Sequence changes in a 64-residue minibinder modeled against a HicB-like antitoxin domain

The target is a HicB-like antitoxin domain from a bacterial toxin-antitoxin system, in which the antitoxin neutralizes its partner toxin. The site considered here poses a mixed chemical problem. One part is a helix that presents Trp50, Val53 and Phe57, large nonpolar side chains that should favor a greasy partner. Beside it runs a strand surface with Tyr22 and Ile30, also largely nonpolar, but bordered by the acids Glu12, Glu16, Glu32 and Asp34. Between them lies a loop, Pro27-Gly28-Cys29, where the glycine has no side chain and leaves its backbone exposed. A binder therefore has to bury nonpolar surface, answer a good deal of negative charge, and fit closely against a loop with little side chain of its own.

Target sequence: MGKTRAYKVIFEPAEEGGYTVYVPSLPGCISEGDTYEEALANVKEAIKGWIEVSEQFGDEIPQSDVIVDVVEISLSDEQTA

The binder is a minibinder of 64 residues built from three helices. Helix 1 includes residues 8 to 19, helix 2 includes residues 39 and 42, and helix 3 includes residues 47 to 63. Both the structures and the binding outcomes described below are computed predictions drawn from models of the target and binder together; nothing was measured. For the starting design, the model gave no dependable placement on the target, so its contacts cannot be described.

Starting design: PPNALPRSARRIVRLLIRLNPRLRGKKMETAEDLKRLAEEAFEAGDRESFHFYLNLYRFVIRHQ

Predicted structure:
């Protein structure tokens, strides 16, 4: 009791405006908003709902252990040597 | 006006199918469809799909 939980979330801006947000460690936990602030508020609600439902199933609540990294690749297959 | 999903929900559905291909081919045109799909997933013990449908249902209900 009294522990704050933190989850990494992914914001994807839409070309038509607004954002979609999903939580990698909580499968199916996704939301949307017309603004960043709205999408943030909505995903917080979605996380709470996800946890409530998981509790009804008696499931363990996943921790946010996602690692975000950057990988470089070479695309010079047909480069002249 | 019919029970059709709002335009913003259709974009979310497209994204959800990209994230979880098992949703492909499901009829998700109305809030009633989403509720039924959630119930089916719950009965089957398919927790991942249940979470997907329930979250989308809640989103649609808030935007009615």

Round 1 made the edits R47F/E48Q in the starting design. Both positions lie near the beginning of helix 3, and neither Arg47 nor Glu48 could be assigned a contact, because the starting design had no reliable placement. The edits exchanged a positive side chain for an aromatic one and a negative side chain for its neutral, similarly sized counterpart. Predicted binding was reduced, and the starting design remained the best design so far. The edited binder was not placed dependably either, so Phe47 and Gln48 had no contacts to interpret. The two changes came together, and the models do not show which of them mattered.

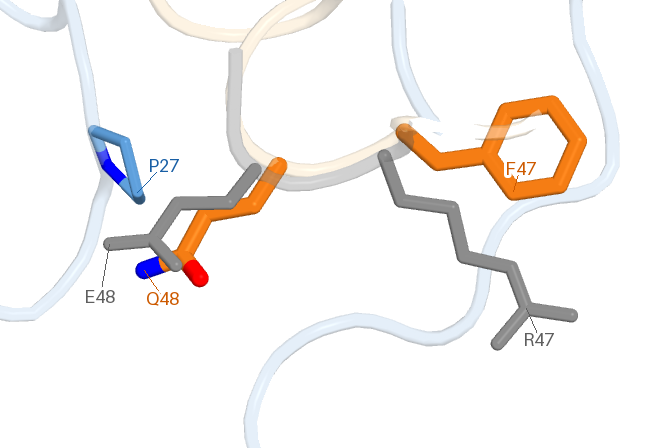
R47F/E48Q, with the old binder laid onto the new pose, old side chains in gray, new ones in orange and the target's Pro27 in blue. These views use one predicted model apiece and draw its polar contacts as dashes; a bond that most other predictions lack is treated as absent in the text.

Round 2 made the edit F52A, also in the starting design. Position 52 is in the middle of helix 3, and Phe52, like the rest of that binder, had no contact that could be trusted. The edit removed a large aromatic ring and left a single methyl group. The edited design is expected to be a much stronger binder, and it became the best design so far. In its model the binder had a defined position, with Ala52 making only slight contact with the target's Gly28. The likely reason is size: a small side chain may let helix 3 sit close to the glycine loop where a bulky ring would not.

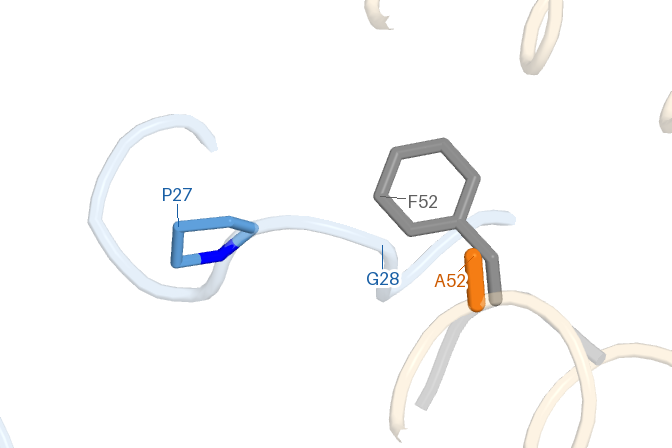
F52A beside the target's Pro27 and Gly28.

Round 3 added P6S to the design carrying Ala52. Position 6 is in the loop ahead of helix 1, and Pro6 had no lasting contact with the target. The edit replaced a rigid, nonpolar residue with a small polar one. The predicted effect was positive, and P6S was carried forward. Ser6 did not touch the target either. The change in contacts appeared two residues along, where the binder's Ser8 now formed a hydrogen bond to the target's Glu32. Proline restricts the backbone and serine does not, so the start of helix 1 may have settled more favorably, but the contacts do not establish this.

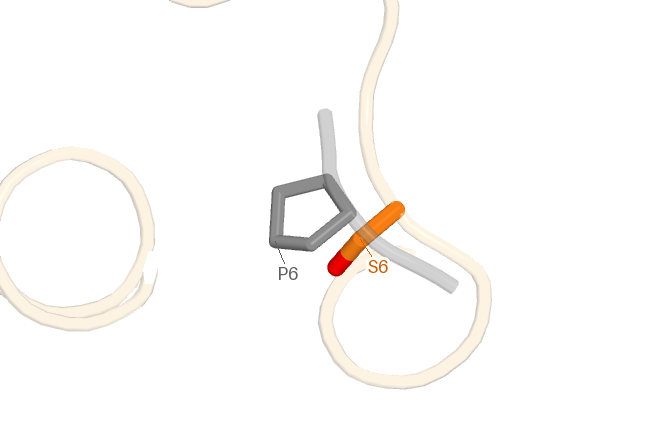
P6S, with no target residue close enough to be drawn.

Round 4 made the edit A52F, which put phenylalanine back at position 52 while keeping Ser6. Ala52 had been lightly touching the target's Gly28. Predicted binding was much weaker, and Ala52 was retained. With Phe52 the model again lost any dependable placement, so no new contact can be named. This is consistent with the size argument: the ring is probably too large for the space beside the loop, and the serine at position 6 did not compensate.

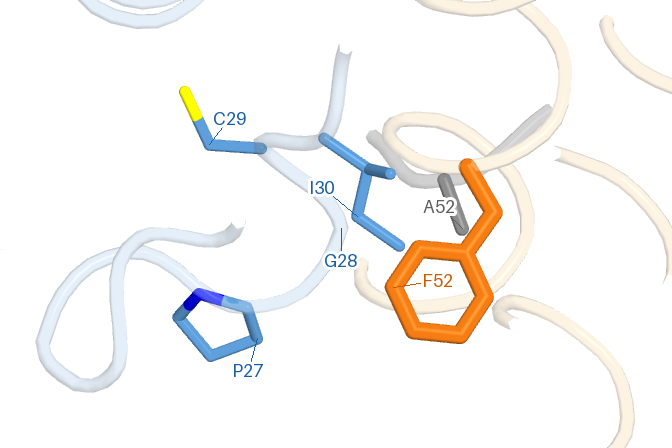
A52F beside the target's Pro27, Gly28, Cys29 and Ile30.

Round 5 made the edits I12L/N55S. Ile12, in helix 1, lay against the target's Ile30, Ser31 and Glu32. Asn55, in helix 3, hydrogen-bonded to the backbone of Gly28 and Ile30 and also rested on Gly28. The pair is expected to hurt binding badly, and neither edit was kept. Leu12 held all of the isoleucine's neighbors and added Thr20, and the binder's Leu16 reached Gly28. Ser55 kept the hydrogen bond to the backbone of Gly28 but lost the one to Ile30, making nonpolar contact with that residue instead. Ser8 also lost its contacts with Glu32. Serine is shorter than asparagine, which may explain the lost hydrogen bond, but the two edits cannot be judged separately.

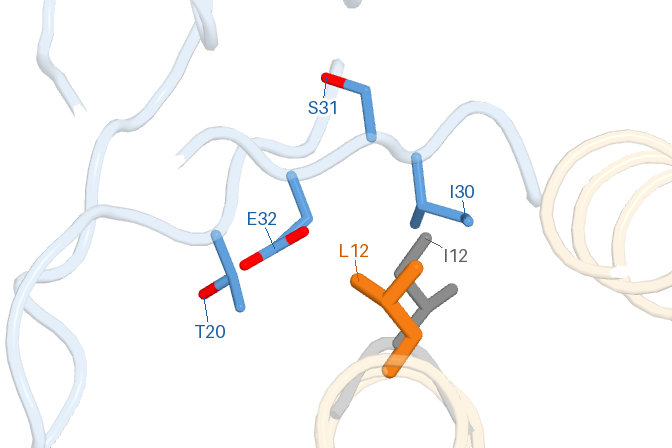
I12L, from the pair I12L/N55S, beside the target's Thr20, Ile30, Ser31 and Glu32.

Round 6 made the single edit L19V. Leu19, at the far end of helix 1, packed against the target's Tyr22. The design with valine is expected to be a much weaker binder, so Leu19 stayed. Val19 had no lasting contact with the target. Valine is as nonpolar as leucine but shorter, so the likely loss is reach toward the tyrosine rather than greasiness.

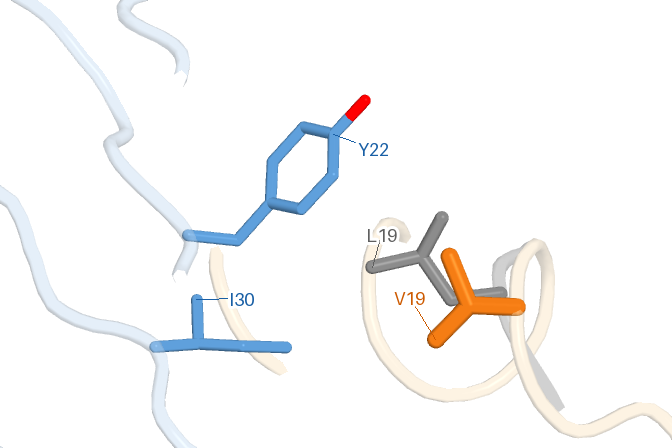
L19V beside the target's Tyr22 and Ile30.

Round 7 made the edits F42L/A52V. Phe42, in helix 2, packed against the target's Phe57, while Ala52 made its slight contact with Gly28. The predicted effect was strongly negative, and both original residues were retained. Leu42 still met Phe57, and Val52 made fuller contact with Gly28 than alanine had. More contact at position 52 thus came with a worse prediction. Valine's extra bulk may again be poorly tolerated there, although the loss of an aromatic ring at position 42 could also have contributed, and this round does not separate the two.

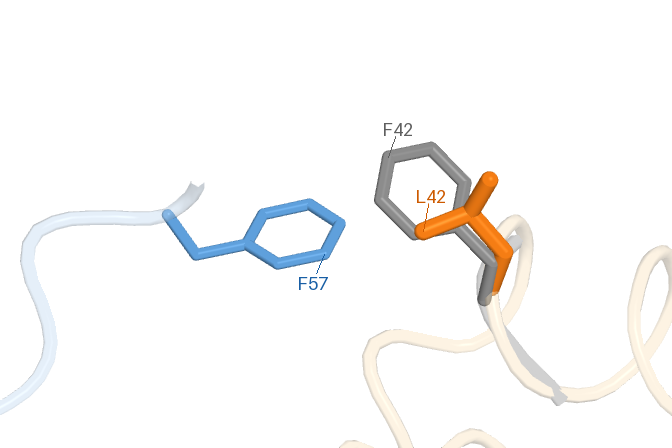
F42L, from the pair F42L/A52V, beside the target's Phe57.

Round 8 made the edits S8H/E48W. Ser8, at the start of helix 1, hydrogen-bonded to the target's Glu32 and lay against it. Glu48, in helix 3, rested on Pro27. Predicted binding was far weaker, and the best design so far did not change. His8 kept both kinds of contact with Glu32, and Trp48 covered Pro27 and Gly28. Elsewhere, however, the binder's Arg47 came away from Phe57, Asn55 from Gly28, and Arg58 lost its hydrogen bond to the backbone of Gly49. Since those three residues share helix 3 with position 48, the large tryptophan may have displaced the helix, but the effect of His8 was not isolated.

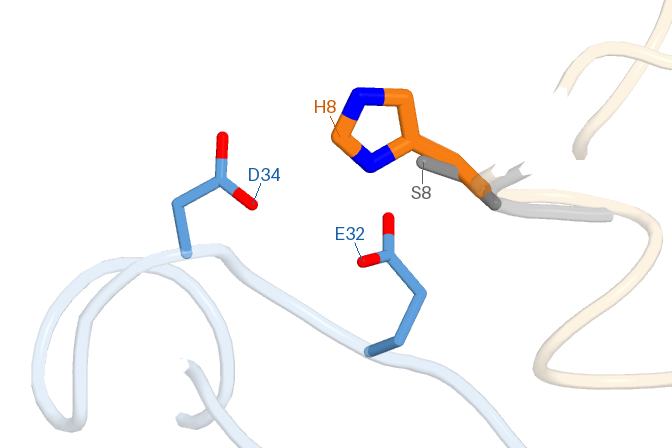
S8H, from the pair S8H/E48W, beside the target's Glu32 and Asp34.

Round 9 made the edits I12Y/L19M, both in helix 1. Ile12 packed against the target's Ile30, Ser31 and Glu32, and Leu19 against Tyr22. The doubly edited design is expected to be a much weaker binder, and the two original residues remained. The model no longer placed the binder dependably, so Tyr12 and Met19 have no contacts to report. Tyrosine is much larger than isoleucine and carries a polar hydroxyl group, which may not suit the space at position 12; the share due to methionine is unknown.

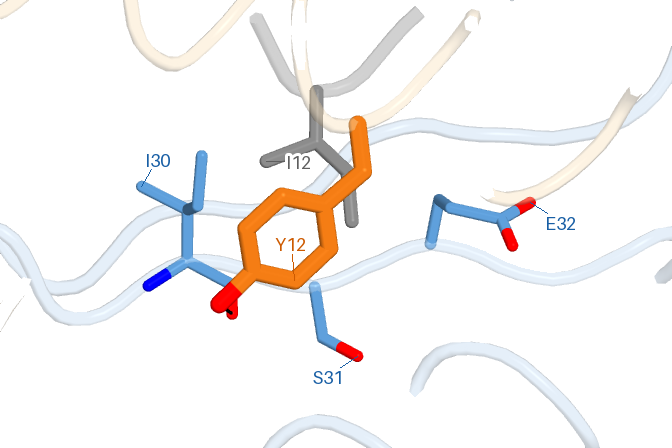
I12Y, from the pair I12Y/L19M, beside the target's Ile30, Ser31 and Glu32.

Round 10 returned to position 19 with the single edit L19A. Here too the residue being replaced was the leucine that packed against the target's Tyr22. Predicted binding fell sharply, and Leu19 was kept. No dependable placement was found for the alanine design. Alanine is smaller still than valine, so the result fits the same inference, that this position needs a nonpolar side chain long enough to reach the tyrosine.

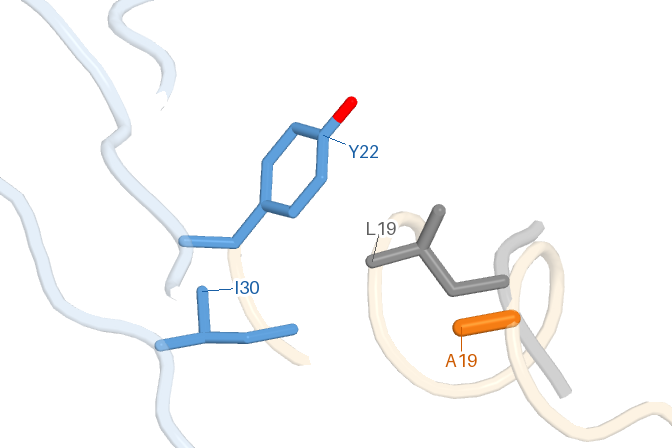
L19A beside the target's Tyr22 and Ile30.

Round 11 made the edits I12S/F50M. Ile12 had its contacts with the target's Ile30, Ser31 and Glu32, and Phe50, in helix 3, packed against Val53 and Phe57. The combination is expected to hurt binding greatly, and it was not adopted. Ser12 rested on Ile30 and formed a hydrogen bond to Glu32, while Met50 kept Phe57 but lost Val53. New salt bridges joined the binder's Arg11 to Asp34 and Arg14 to Glu16, and Arg58 gained contact with Gly49. Against these gains, Asn55 lost its contacts with Gly28, and Arg58 its hydrogen bond to the backbone of Gly49. The reduced nonpolar contact probably outweighed the added polar contacts, though the two edits cannot be ranked.

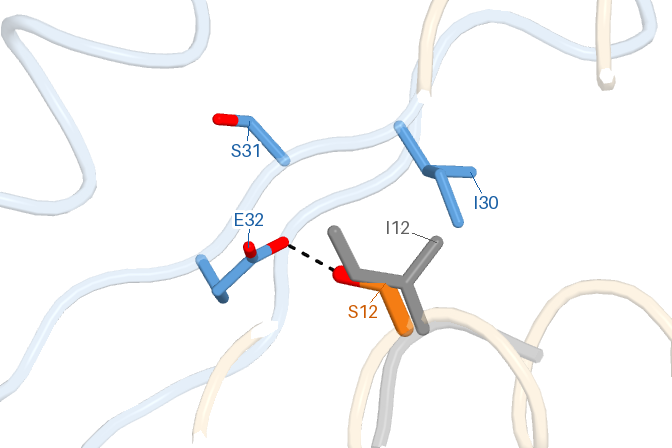
I12S, from the pair I12S/F50M, beside the target's Ile30, Ser31 and Glu32.

Round 12 made the single edit R18N. Arg18, near the end of helix 1, formed a salt bridge with the target's Glu12. Predicted binding was much weaker, and the arginine stayed. Asn18 had no lasting contact with the target, and Arg58, away in helix 3, lost its hydrogen bond to the backbone of Gly49. Asparagine is shorter than arginine and carries no charge, so it cannot replace the salt bridge, which is the most likely reason for the loss.

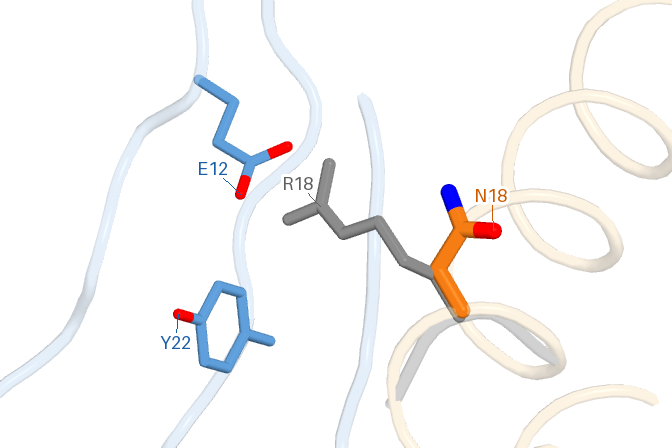
R18N beside the target's Glu12 and Tyr22.

Round 13 made the edits A52F/H63R. Ala52 had its light contact with Gly28, and His63, close to the end of helix 3, made an equally slight one with the target's Asn42. The predicted effect was strongly negative, and neither edit was carried forward. The binder again had no dependable placement, so Phe52 and Arg63 cannot be assigned contacts. A52F had already given a large predicted loss on its own in this same background, so it is enough to account for the result; what H63R does by itself remains unknown.

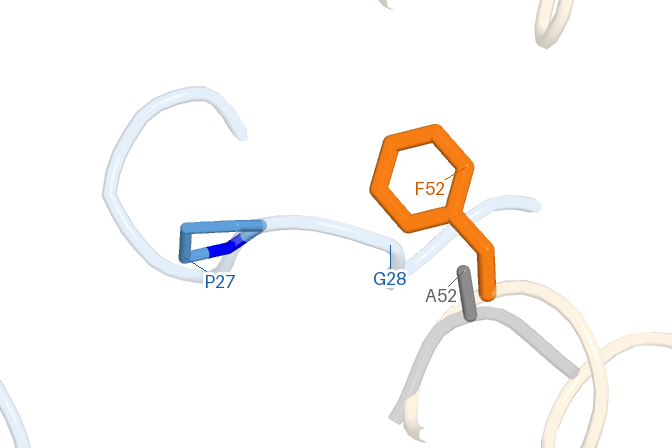
A52F, from the pair A52F/H63R, beside the target's Pro27 and Gly28.

Round 14 made the edits E39I/S49A. Glu39 is in helix 2 and Ser49 in helix 3, and neither had a lasting contact with the target. The edits removed a negative charge and a hydroxyl group. Predicted binding was improved, and the pair joined Ser6 and Ala52 in the best design so far. Ile39 and Ala49 did not touch the target either. The visible gain was in helix 1, where Arg7 and Arg11 both formed salt bridges with Asp34. The contacts do not show how the edits led to this, or which of the two was responsible.

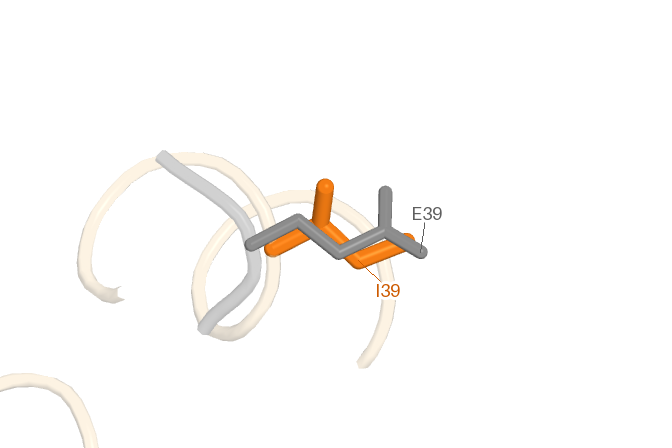
E39I, from the pair E39I/S49A, with no target residue close enough to be drawn.

Round 15 made the edit A52N in this updated design. Ala52 still only grazed the target's Gly28. The asparagine design is expected to be a much weaker binder, and alanine remained. Asn52 did form a hydrogen bond to the backbone of Gly28, but Arg7 and Arg11 lost their salt bridges with Asp34. Asparagine is larger than alanine, and one new hydrogen bond apparently did not repay the cost of fitting it in.

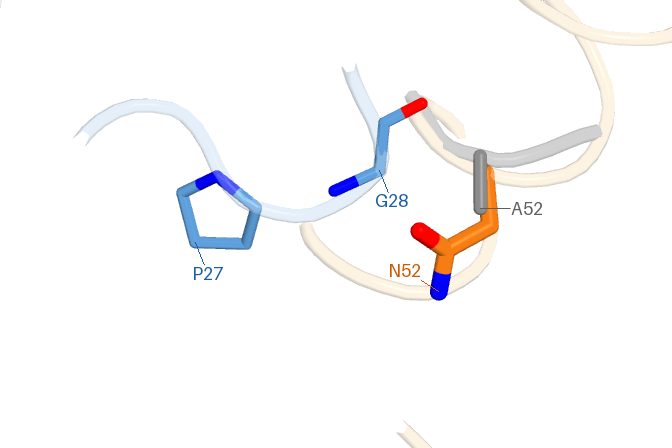
A52N beside the target's Pro27 and Gly28.

Round 16 made the edit L16G. Leu16, in helix 1, packed against the target's Ile30. Predicted binding was weaker, though not drastically so, and Leu16 was retained. Gly16 made only marginal contact with Ile30. Two helix 3 residues moved into new contacts, Asn55 with Cys29 and Leu56 with Ile30, without restoring the prediction. Glycine has no side chain to bury against the isoleucine, which probably explains the loss.

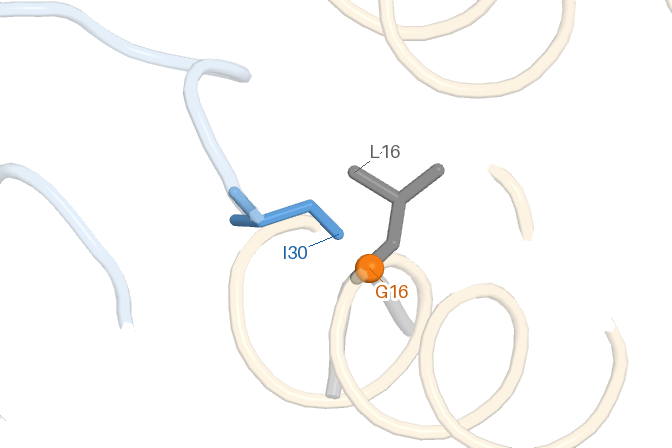
L16G beside the target's Ile30.

Round 17 made the edit L15A. Leu15, also in helix 1, packed against the target's Tyr22 and Ile30. Predicted binding was essentially unchanged, so the edit was not carried forward. Ala15 touched Thr20 instead, and the neighboring Leu19 gained contact with Ile30. That new contact may have made up for the smaller side chain.

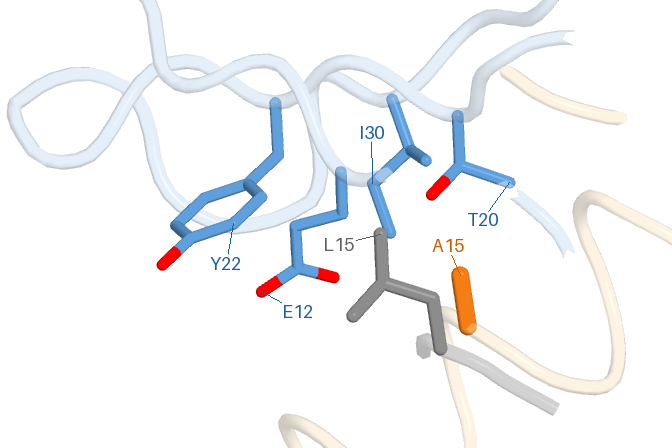
L15A beside the target's Glu12, Thr20, Tyr22 and Ile30.

The overall best design is therefore the one reached in round 14, which differs from the starting design by P6S, E39I, S49A and F52A. It is predicted to bind far more strongly than the starting design, and its modeled interface is well defined.

Final design: PPNALSRSARRIVRLLIRLNPRLRGKKMETAEDLKRLAIEAFEAGDREAFHAYLNLYRFVIRHQ

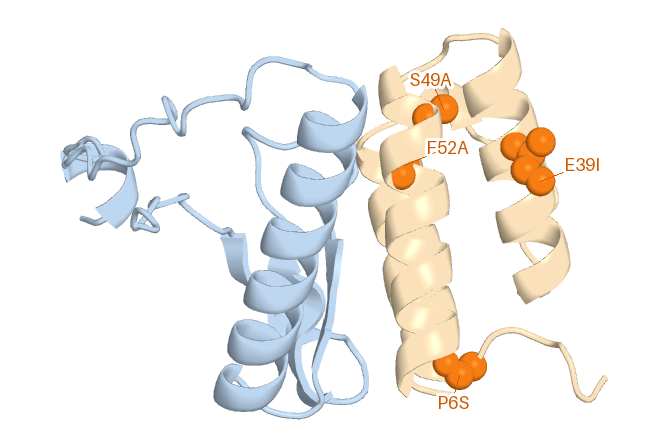
The whole final complex, with the target in pale blue, the binder in pale orange and the side chains that differ from the starting design as orange spheres.

Taken together, the predictions favor a binder that meets this target with nonpolar side chains ringed by positive charge. In helix 1, position 19 calls for leucine against Tyr22: valine and alanine each failed alone, and methionine failed alongside another edit. Leu16 is favored against Ile30, whereas position 15 tolerated alanine. Ile12 appears well suited to Ile30, Ser31 and Glu32, but all of its replacements were tried with a second edit, so that preference is less certain. Arg18 should keep its charge for Glu12. Arg7 and Arg11, modeled in salt bridges with the target's acids, suit that edge by charge, although neither was varied. In helices 2 and 3, Phe42 and Phe50 supply aromatic surface to Phe57, and Phe50 to Val53 as well; their replacements were tested only in pairs. Asn55 holds the backbone of Gly28 and Ile30, again with support only from a paired edit. The clearest thing to avoid is bulk at position 52, where alanine was favored over phenylalanine and asparagine in single edits, and valine fared badly in a pair. Extra contact at that loop was no guide to a better prediction: fit mattered more than the number of neighbors touched.